Biochemist: An aspartate sits on a strand of our target, a DUF3224 domain-containing protein, right beside a hydrophobic patch. Here is the target sequence: MAVTIVSDTTLSTAANTKTSDLVTGQYENVGKGKIILAALSSATGLNVTLSVGGITIINDQPIPWFGTTGTMSLSDNVVTSQSLNGGKVEMFLRNTTGAALTCDYQLMFEPQ

The starting antibody Fv is: VH: QVQLQESGPGLVKPSQTLSLTCSFSGFSLTRLFVAVGWIRQPSGKGLEWLAYIYLYDYKVYNPSLKSRLTISKDTSKNQVSLKITSVTAADTAVYFCARNGFFSFDYWGQGTLVTVSS VL: DIQMTQSTSSLSASVGDRVTITCRASQRIEFLLAWYQQKPGKAVKLLIYYTSILQSGVPSRFSGSGSGTDYTLTISSLQQEDFATYFCQQYDSYPPTFGQGTKLEIK

Backbone model:
């Protein structure tokens, strides 16, 4: 049974900034299993970094963009799904643009 | 509690425009991920996705039907509308509206039957 | 478009049976697959998303598995209320597409 590490969240990230670690609470450390990130940005230029147990899974890669004129595919919302040996979950967003960007995201974990 | 309900004309004559309305409660189109979509099911057949609409009036249509479809929203009323032009007997189906989130259509209406007949 | 095929259109079973329904995609869909339950006169119900994650409120007798192009829905001990039509759906690629459905009937 999957658990939600970070529930359905909307976050505004200021221009030219990187967030602190977005994973807090009782699920910030996970066991062996599968981690699943779904995310959608209000525009291009927002990147995500995700690591588990000191292993970087996503290294500053673009979050799918979806706005009034952006990409059309909802299937691109799943940024990663990987099986892992566990450890501390850390996630950061970095806004590479001169304008604030909004991201909706959800991070889930399916124990083995 | 998330709920969606379709309303439609029941009967439409060939060549006319079919208009459908989805009224929903328990959520609003105020999140990037949240969309309302239309899916139809002809009698005894499978489901066919028609369109989505999102917060920024971003609209996505099934490519095979795009020229005949128009989706719109009234955010203040929590309503989404779909129009299908130039209908034929092939458009006879049960029409569903559904909420789409990150992963799939997580809440559906009960559907409304539309029959295209002379 | 990605074609979703449910090779069995109808399946007969008894209460208490273990039932497996299959779904095949015409190309790899990387676990981006959902299962739905449809009963006449009722709203369609999401059971499973991302291949194996149960939607809130879905009984634990439902499970999903698969990878690549081949996916399954399993009901471990069939109940009276489980007689319905089951659809798979991919959301890996635009447009989202559905299987034809598998009707589960009382034997």
């Amino acid at each position: 049974m999957a658990v939600t590490i970070v529930s359905d969240t909307t976050l505004s990230t200021a221009a030219n900034t990187k967030t602190s670690d977005l994973v807090t609470g009782q699920y910030e450390n996970v066991g062996k299993g599968k981690i699943i990130l779904a995310a959608l940005s209000s525009a291009t230029g927002l990147n995500v970094t995700l690591s588990v147990g000191g292993i970087t899974i996503i290294n500053d890669q673009p979050i799918p963009w979806f706005g009034t004129t952006g990409t059309m595919s909802l299937s691109d919302n799943v940024v990663t799904s990987q099986s892992l040996n566990g450890g501390k979950v850390e996630m950061f967003l970095r806004n590479t643009t001169g304008a604030a960007l909004t991201c909706d995201y959800q991070l889930m974990f399916e124990p083995q | 509690q998330v709920q969606l309900q379709e309303s439609g004309p029941g009967l439409v004559k060939p060549s006319q425009t079919l208009s459908l309305t989805c009224s929903f409660s328990g959520f609003s189109l105020t999140r990037l991920f949240v969309a309302v979509g239309w899916i139809r099911q002809p009698s005894g057949k499978g489901l066919e996705w028609l369109a989505y609409i999102y917060l920024y009036d971003y609209k996505v249509y099934n490519p095979s039907l795009k020229s005949r479809l128009t989706i719109s929203k009234d955010t203040s009323k929590n309503q989404v509308s779909l129009k299908i032009t130039s209908v034929t007997a092939a458009d006879t189906a049960v029409y569903f509206c559904a909420r789409n989130g990150f992963f799939s259509f997580d809440y559906w209406g009960q559907g409304t039957l539309v029959t295209v007949s002379s | 478009d990605i074609q979703m095929t449910q090779s069995t259109s109808s399946l007969s079973a008894s209460v208490g049976d273990r039932v497996t329904i299959t779904c095949r995609a015409s190309q790899r869909i990387e676990f981006l697959l959902a299962w739905y339950q449809q009963k006449p006169g009722k709203a369609v119900k999401l059971l499973i998303y991302y291949t194996s994650i149960l939607q809130s409120g879905v009984p634990s007798r439902f499970s999903g598995s698969g990878s690549g192009t081949d996916y399954t829905l399993t009901i471990s001990s069939l109940q009276q209320e489980d007689f319905a039509t089951y659809f798979c759906q991919q959301y890996d690629s635009y447009p989202p597409t559905f299987g034809q459905g598998t009707k589960l009937e009382i034997k």

How does it meet that aspartate?

Structural biologist: Through CDR-H1. I number each chain sequentially, with H: and L: for the binder's heavy and light chains and no prefix for the target. H:Arg31 forms a salt bridge with Asp104, while H:Leu32 and H:Phe33 make backbone hydrogen bonds to it. Every structure and outcome here is a prediction, with no measured affinity behind it.

Biochemist: What is your estimate for the first trial, H:p.Leu32Lys?

Structural biologist: It weakens binding greatly, by this prediction. The leucine lies against Leu40, Ser41, Ser42 and the strand from Thr102 to Asp104. With lysine there is no reliable pose, probably because burying a charge in that niche is costly.

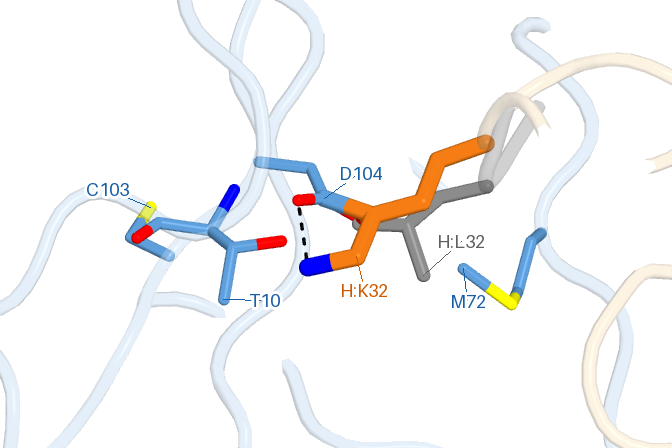
H:p.Leu32Lys near Cys103 and Asp104, with the old binder overlaid on the new pose, the old side chain gray, the new one orange and target residues blue. Throughout, dashed lines are the polar contacts of just the one model drawn; the description keeps to bonds found in a majority of the models.

Biochemist: With H:p.Arg31Ser + H:p.Phe33His + L:p.Asp92Tyr, would the complex be more or less stable?

Structural biologist: Far less stable, as modelled. H:Arg31 pairs with Asp8 and Asp104, H:Phe33 covers Ala38 to Leu40, and L:Asp92 makes a backbone hydrogen bond to Ser75. Serine lacks the charge and histidine is more polar than phenylalanine, but the new pose is uncertain and no edit can be singled out.

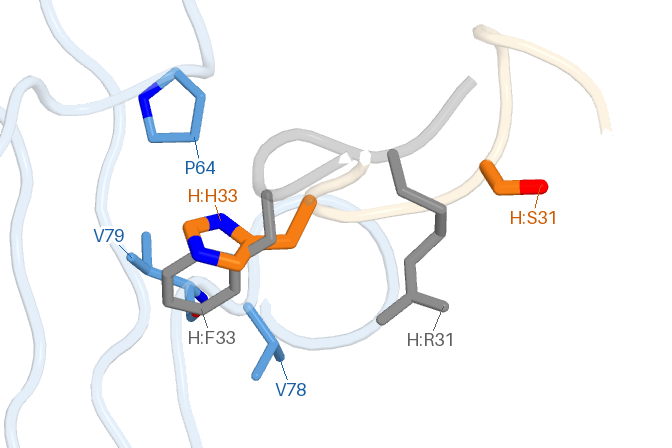
H:p.Phe33His + H:p.Arg31Ser with Pro64, Val78 and Val79, the old binder overlaid on the new pose.

Biochemist: Would H:p.Tyr52Trp + H:p.Tyr56Trp + L:p.Ser52Thr help or hurt?

Structural biologist: It is predicted to hurt. H:Tyr52 rests on Leu74, L:Ser52 hydrogen-bonds to Glu110, and H:Tyr56 has no consistent partner. The larger rings may crowd CDR-H2, though there is no dependable structure to check that against.

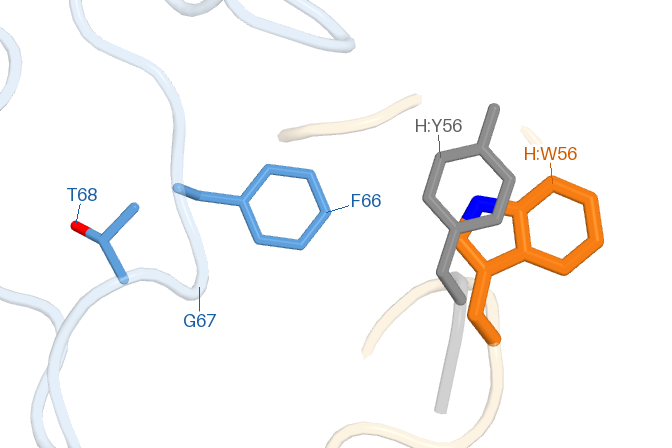
H:p.Tyr56Trp with Phe66, Gly67 and Thr68.

Biochemist: Does L:p.Tyr94His strengthen binding?

Structural biologist: No, predicted binding stays about the same. This CDR-L3 tyrosine leans on Met72, whereas histidine only grazes Met72 and Ser73, and H:Leu32 loses Cys103. That packing seems dispensable here, but the edit is not kept.

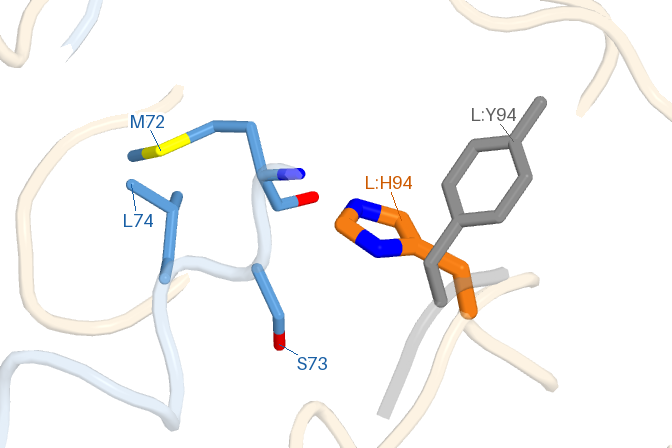
L:p.Tyr94His with Met72, Ser73 and Leu74.

Biochemist: Does L:p.Tyr50Lys + L:p.Ser52Tyr + L:p.Ile53Thr strengthen, weaken or preserve binding?

Structural biologist: Weakens it, by this estimate. In CDR-L2, L:Tyr50 contacts Ile36 and Ser81, L:Ser52 bonds to Glu110, and L:Ile53 touches Ala2. The variant cannot be placed reliably, perhaps because it gives up both aromatic and aliphatic packing.

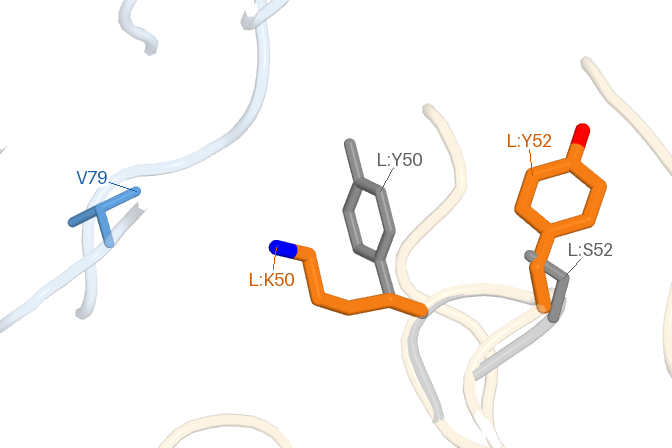
L:p.Tyr50Lys + L:p.Ser52Tyr with Val79, the old binder overlaid on the new pose.

Biochemist: How would H:p.Tyr54Asp + H:p.Phe103Glu + L:p.Ile53Leu affect the stability of the complex?

Structural biologist: It is computed to be much less stable. H:Tyr54 meets Phe66, H:Phe103 covers Ile36, Ala38 and Met108, and L:Ile53 meets Ala2. No convincing pose remains. Carboxylates are likely poor substitutes for rings on these greasy surfaces.

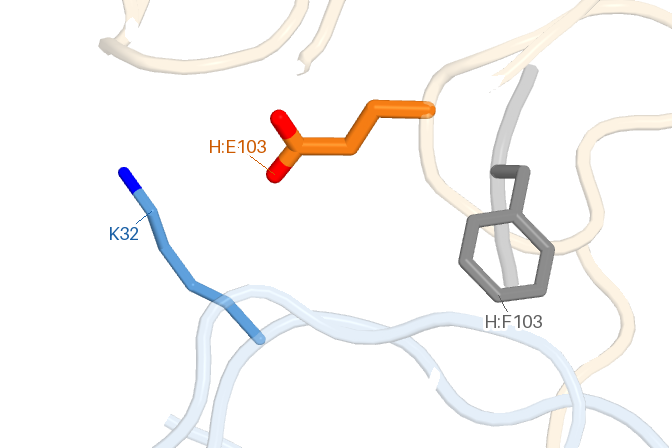
H:p.Phe103Glu with Lys32, the old binder overlaid on the new pose.

Biochemist: Would H:p.Arg31Gly + H:p.Tyr58Gly + L:p.Asp92Tyr help or hurt?

Structural biologist: Hurt badly, the prediction says, and the pose is unresolved. The glycines remove the arginine's charge and the side chain of H:Tyr58, which lies on Phe66, Thr68 and Met72 and bonds to the backbone of Gly70 and Met72. They may also loosen the loops. The light-chain edit's share is unknown.

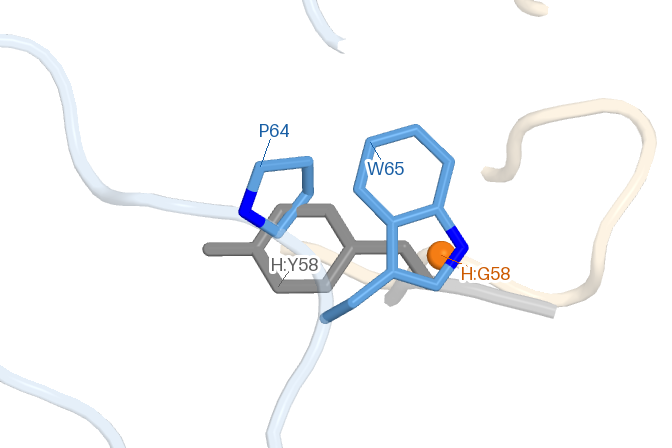
H:p.Tyr58Gly with Pro64 and Trp65, the old binder overlaid on the new pose.

Biochemist: Does H:p.Phe33Leu make binding stronger?

Structural biologist: No, modelled binding is about unchanged. Leucine keeps Ala39, Leu40 and the backbone bond to Asp104 but gives up Ala38 and Asn77, and H:Tyr58 stops packing against Met72. A smaller hydrophobe apparently suffices. The starting Fv remains the best design so far.

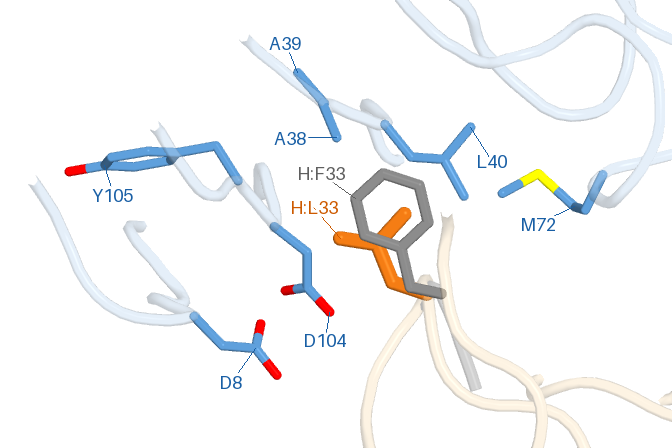
H:p.Phe33Leu with Ala38, Ala39, Leu40 and Asp104.

Biochemist: What is your estimate for H:p.Leu32Ser + H:p.Tyr54Phe + L:p.Asp92Tyr?

Structural biologist: Much weaker predicted binding, with no trustworthy pose. Phenylalanine preserves the ring that meets Phe66, whereas serine is small and polar for the leucine's niche by Leu40. I suspect the serine, but this trial doesn't isolate it.

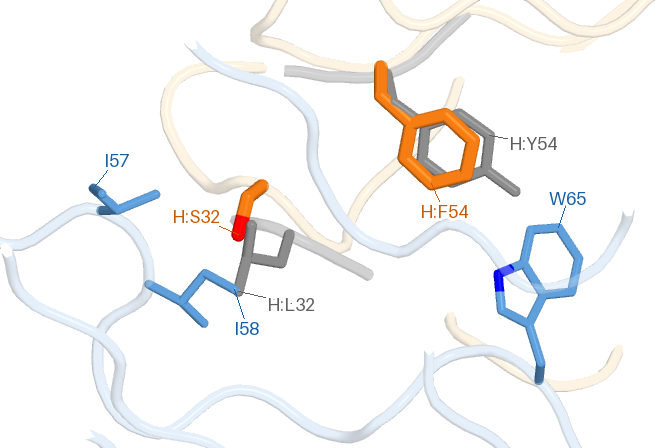
H:p.Leu32Ser + H:p.Tyr54Phe with Ile57, Ile58 and Trp65, the old binder overlaid on the new pose.

Biochemist: If H:p.Ser104Lys goes in, is the complex more or less stable?

Structural biologist: More stable, as computed, and this becomes the best design so far. The CDR-H3 serine has no regular partner, while lysine reaches Asp8 to form a salt bridge, the likely source of the gain. H:Phe103 also trades Met108 for Asn77, and L:Asp92 adds a backbone-to-backbone bond with Ser75.

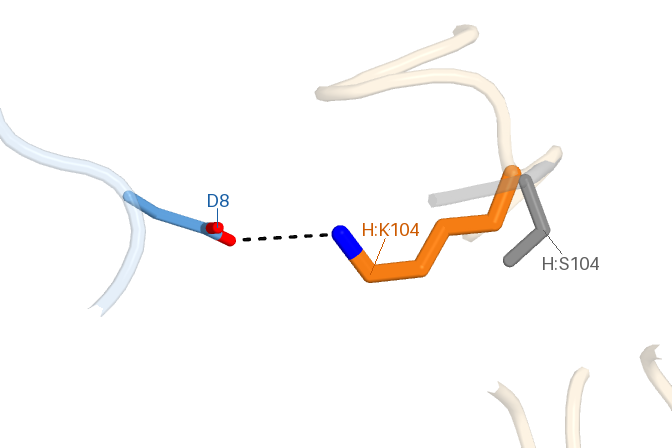
H:p.Ser104Lys with Asp8, the old binder overlaid on the new pose.

Biochemist: On that background, would H:p.Leu32Gln + H:p.Phe102Tyr + H:p.Phe103Asn help or hurt?

Structural biologist: It is expected to hurt severely. Beforehand, H:Leu32 fills its niche, H:Phe102 lies along Asp8 and Asp104 to Gln106, and H:Phe103 sits on Met72, Leu74 and Asn77. Afterwards the placement is doubtful. Each edit adds polarity, which plausibly undermines that packing.

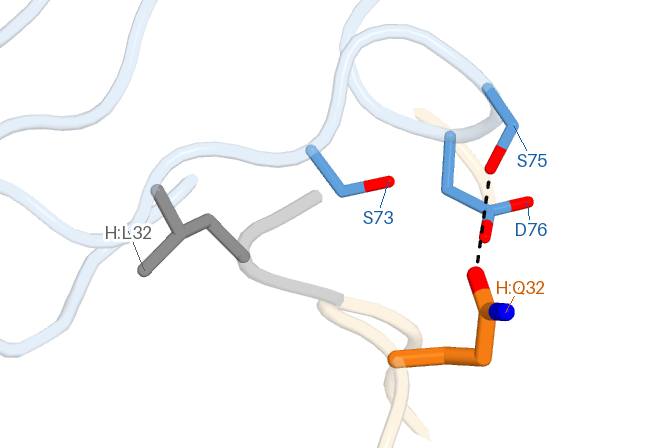
H:p.Leu32Gln with Ser73, Ser75 and Asp76, the old binder overlaid on the new pose.

Biochemist: Does H:p.Phe105Arg strengthen binding?

Structural biologist: No, predicted binding gets weaker. The phenylalanine has no lasting target contact, and arginine merely brushes Leu74. Yet the binder shifts: CDR-H3 picks up packing on Leu74 and Met108, while H:Leu32 loses Phe66 and Cys103 and H:Tyr54 loses Met72. The ring may support the loop from within.

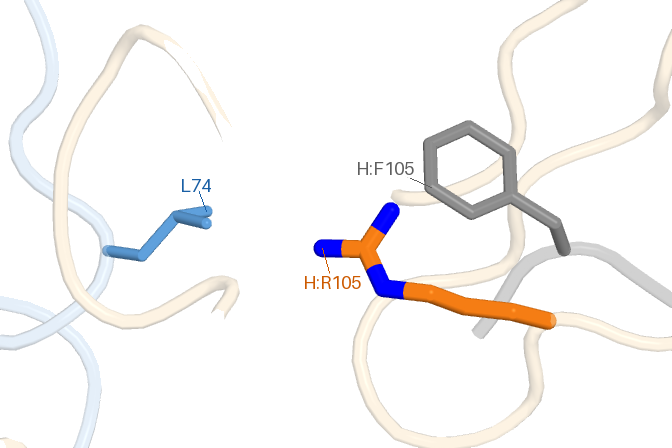
H:p.Phe105Arg with Leu74.

Biochemist: With H:Lys104 present, does H:p.Phe33Leu strengthen, weaken or preserve binding?

Structural biologist: Roughly preserves it, by this estimate. Leucine again holds Ala39, Leu40 and Asp104 without Ala38 or Asn77, suggesting that the ring's extra reach adds little. Phenylalanine stays.

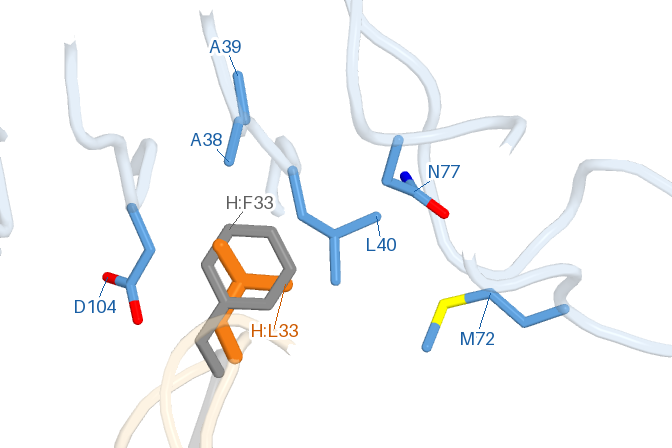
H:p.Phe33Leu with Ala39, Leu40, Asn77 and Asp104.

Biochemist: Would H:p.Arg31His leave the complex more or less stable?

Structural biologist: Far less stable in the model. Arginine hydrogen-bonds to Thr10 and the Asp8 backbone and pairs with Asp104. Histidine engages only Thr9, and L:Asp92 loses a bond to Ser75. Being shorter and mostly neutral, histidine probably cannot span that polar patch.

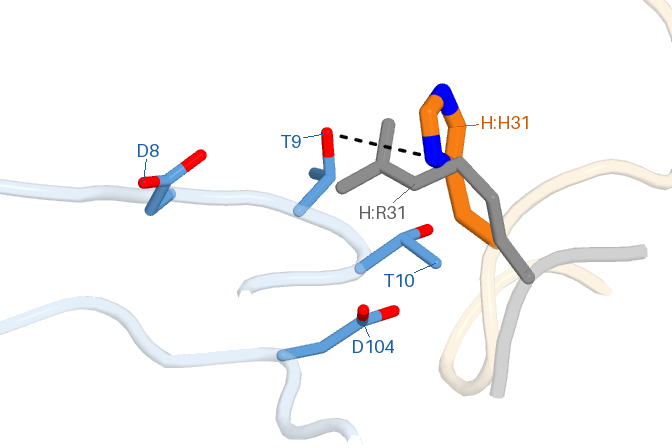
H:p.Arg31His with Asp8, Thr9, Thr10 and Asp104.

Biochemist: Would H:p.Val60Tyr + L:p.Tyr91Asp + L:p.Asp92Tyr help or hurt?

Structural biologist: Help greatly, by prediction, making this the best design so far. H:Val60 hardly reaches Met72, but tyrosine lies across Gly70, Thr71 and Met72. L:Tyr92 packs against Leu74 and Ser75, with backbone hydrogen bonds along Ser73 to Ser75, while L:Asp91 largely gives up its predecessor's hold on Leu74. L:Tyr94 gains Met72, H:Tyr58 loses it, H:Phe103 leaves Asn77, and H:Arg31 loses its salt bridge to Asp104. Fuller coverage of Gly70 to Ser75 seems to outweigh the losses, though the credit belongs to the set.

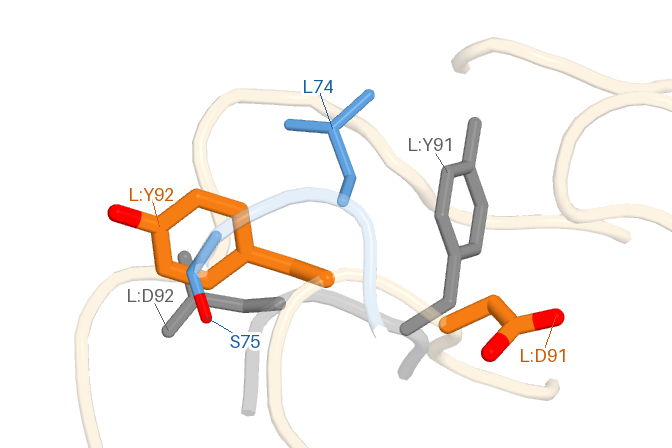
L:p.Asp92Tyr + L:p.Tyr91Asp with Leu74 and Ser75.

Biochemist: Does adding L:p.Phe31Arg + L:p.Asp91Phe + L:p.Ser93Thr strengthen binding?

Structural biologist: No, computed binding gets much weaker. L:Phe31 covers Ala2, Ile36, Met108 and Glu110; arginine pairs with Glu110 but sits near the like-charged Lys34. L:Phe91 gains packing on Leu74, and L:Thr93, like the serine, is peripheral. The pose moves, restoring the bridge from H:Arg31 to Asp104 but taking H:Leu32 and H:Tyr56 off Phe66. Lost hydrophobic cover and repulsion could both contribute.

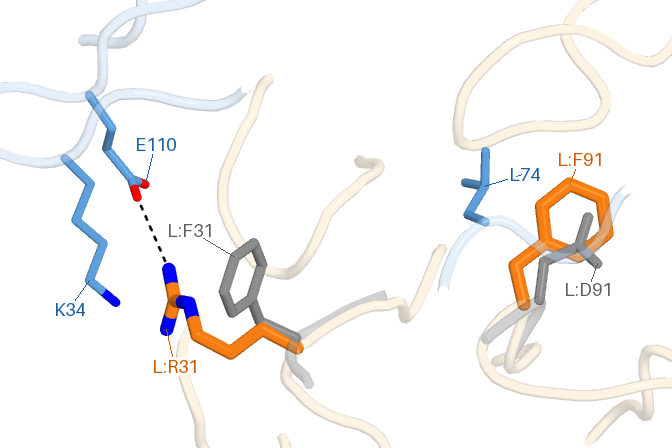
L:p.Phe31Arg + L:p.Asp91Phe with Lys34, Leu74 and Glu110, the old binder overlaid on the new pose.

Biochemist: What is your estimate for L:p.Tyr92Lys?

Structural biologist: It weakens predicted binding. Lysine keeps a backbone bond to Ser75 but loses the tyrosine's packing and other hydrogen bonds. Elsewhere H:Phe33 gains Ala38, while L:Glu30 loses its salt bridge to Lys34 and L:Phe31 leaves Ala2. This lone edit suggests that the ring helps seat CDR-L3, so tyrosine stays.

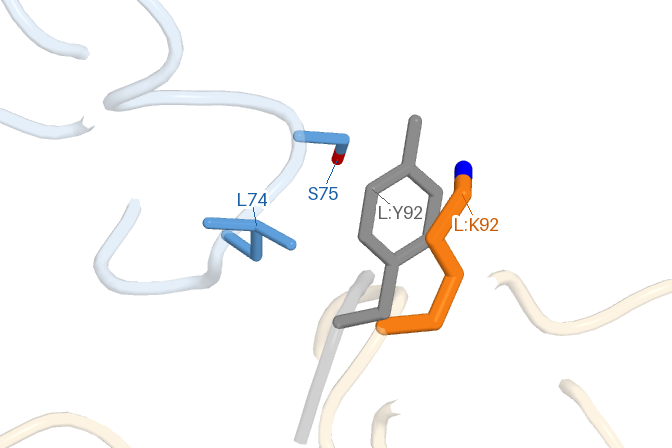
L:p.Tyr92Lys with Leu74 and Ser75.

Biochemist: Which design comes out best overall?

Structural biologist: The one carrying H:p.Val60Tyr + H:p.Ser104Lys + L:p.Tyr91Asp + L:p.Asp92Tyr. It is predicted to bind far better than the start, with a confidently modelled interface. Its sequence is: VH: QVQLQESGPGLVKPSQTLSLTCSFSGFSLTRLFVAVGWIRQPSGKGLEWLAYIYLYDYKYYNPSLKSRLTISKDTSKNQVSLKITSVTAADTAVYFCARNGFFKFDYWGQGTLVTVSS VL: DIQMTQSTSSLSASVGDRVTITCRASQRIEFLLAWYQQKPGKAVKLLIYYTSILQSGVPSRFSGSGSGTDYTLTISSLQQEDFATYFCQQDYSYPPTFGQGTKLEIK

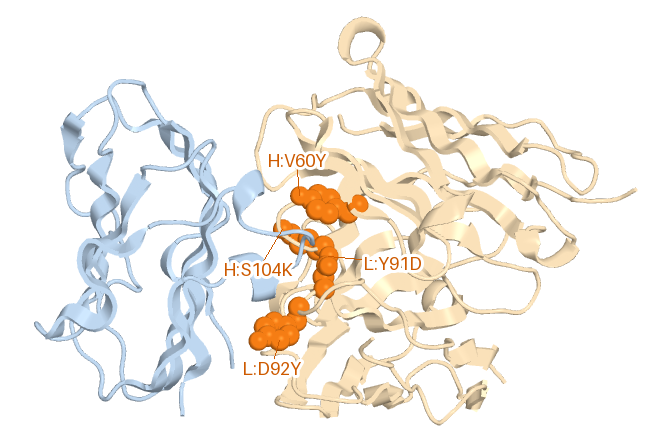
The whole final complex, with the target pale blue, the binder pale orange and side chains that differ from the start as orange spheres.

Biochemist: So what does this target want from a binder?

Structural biologist: The predictions favor hydrophobic side chains beside Leu40, with backbone bonds to Asp104: leucine at H:32, and phenylalanine or leucine at H:33. Near Asp8 and Thr10 they favor long, basic ones, H:Arg31 and H:Lys104. Along Gly70 to Ser75 they favor aromatic cover from H:Tyr60, H:Phe103 and L:Tyr92, though only the last is tested alone. CDR-H2 tyrosines on Phe66 and L:Phe31 on Ile36 and Met108 extend the packing.

They disfavor shortening H:Arg31, putting charged or small polar groups at the main packing positions, and introducing arginine at H:105, where phenylalanine seems to matter even without a steady hold on the target.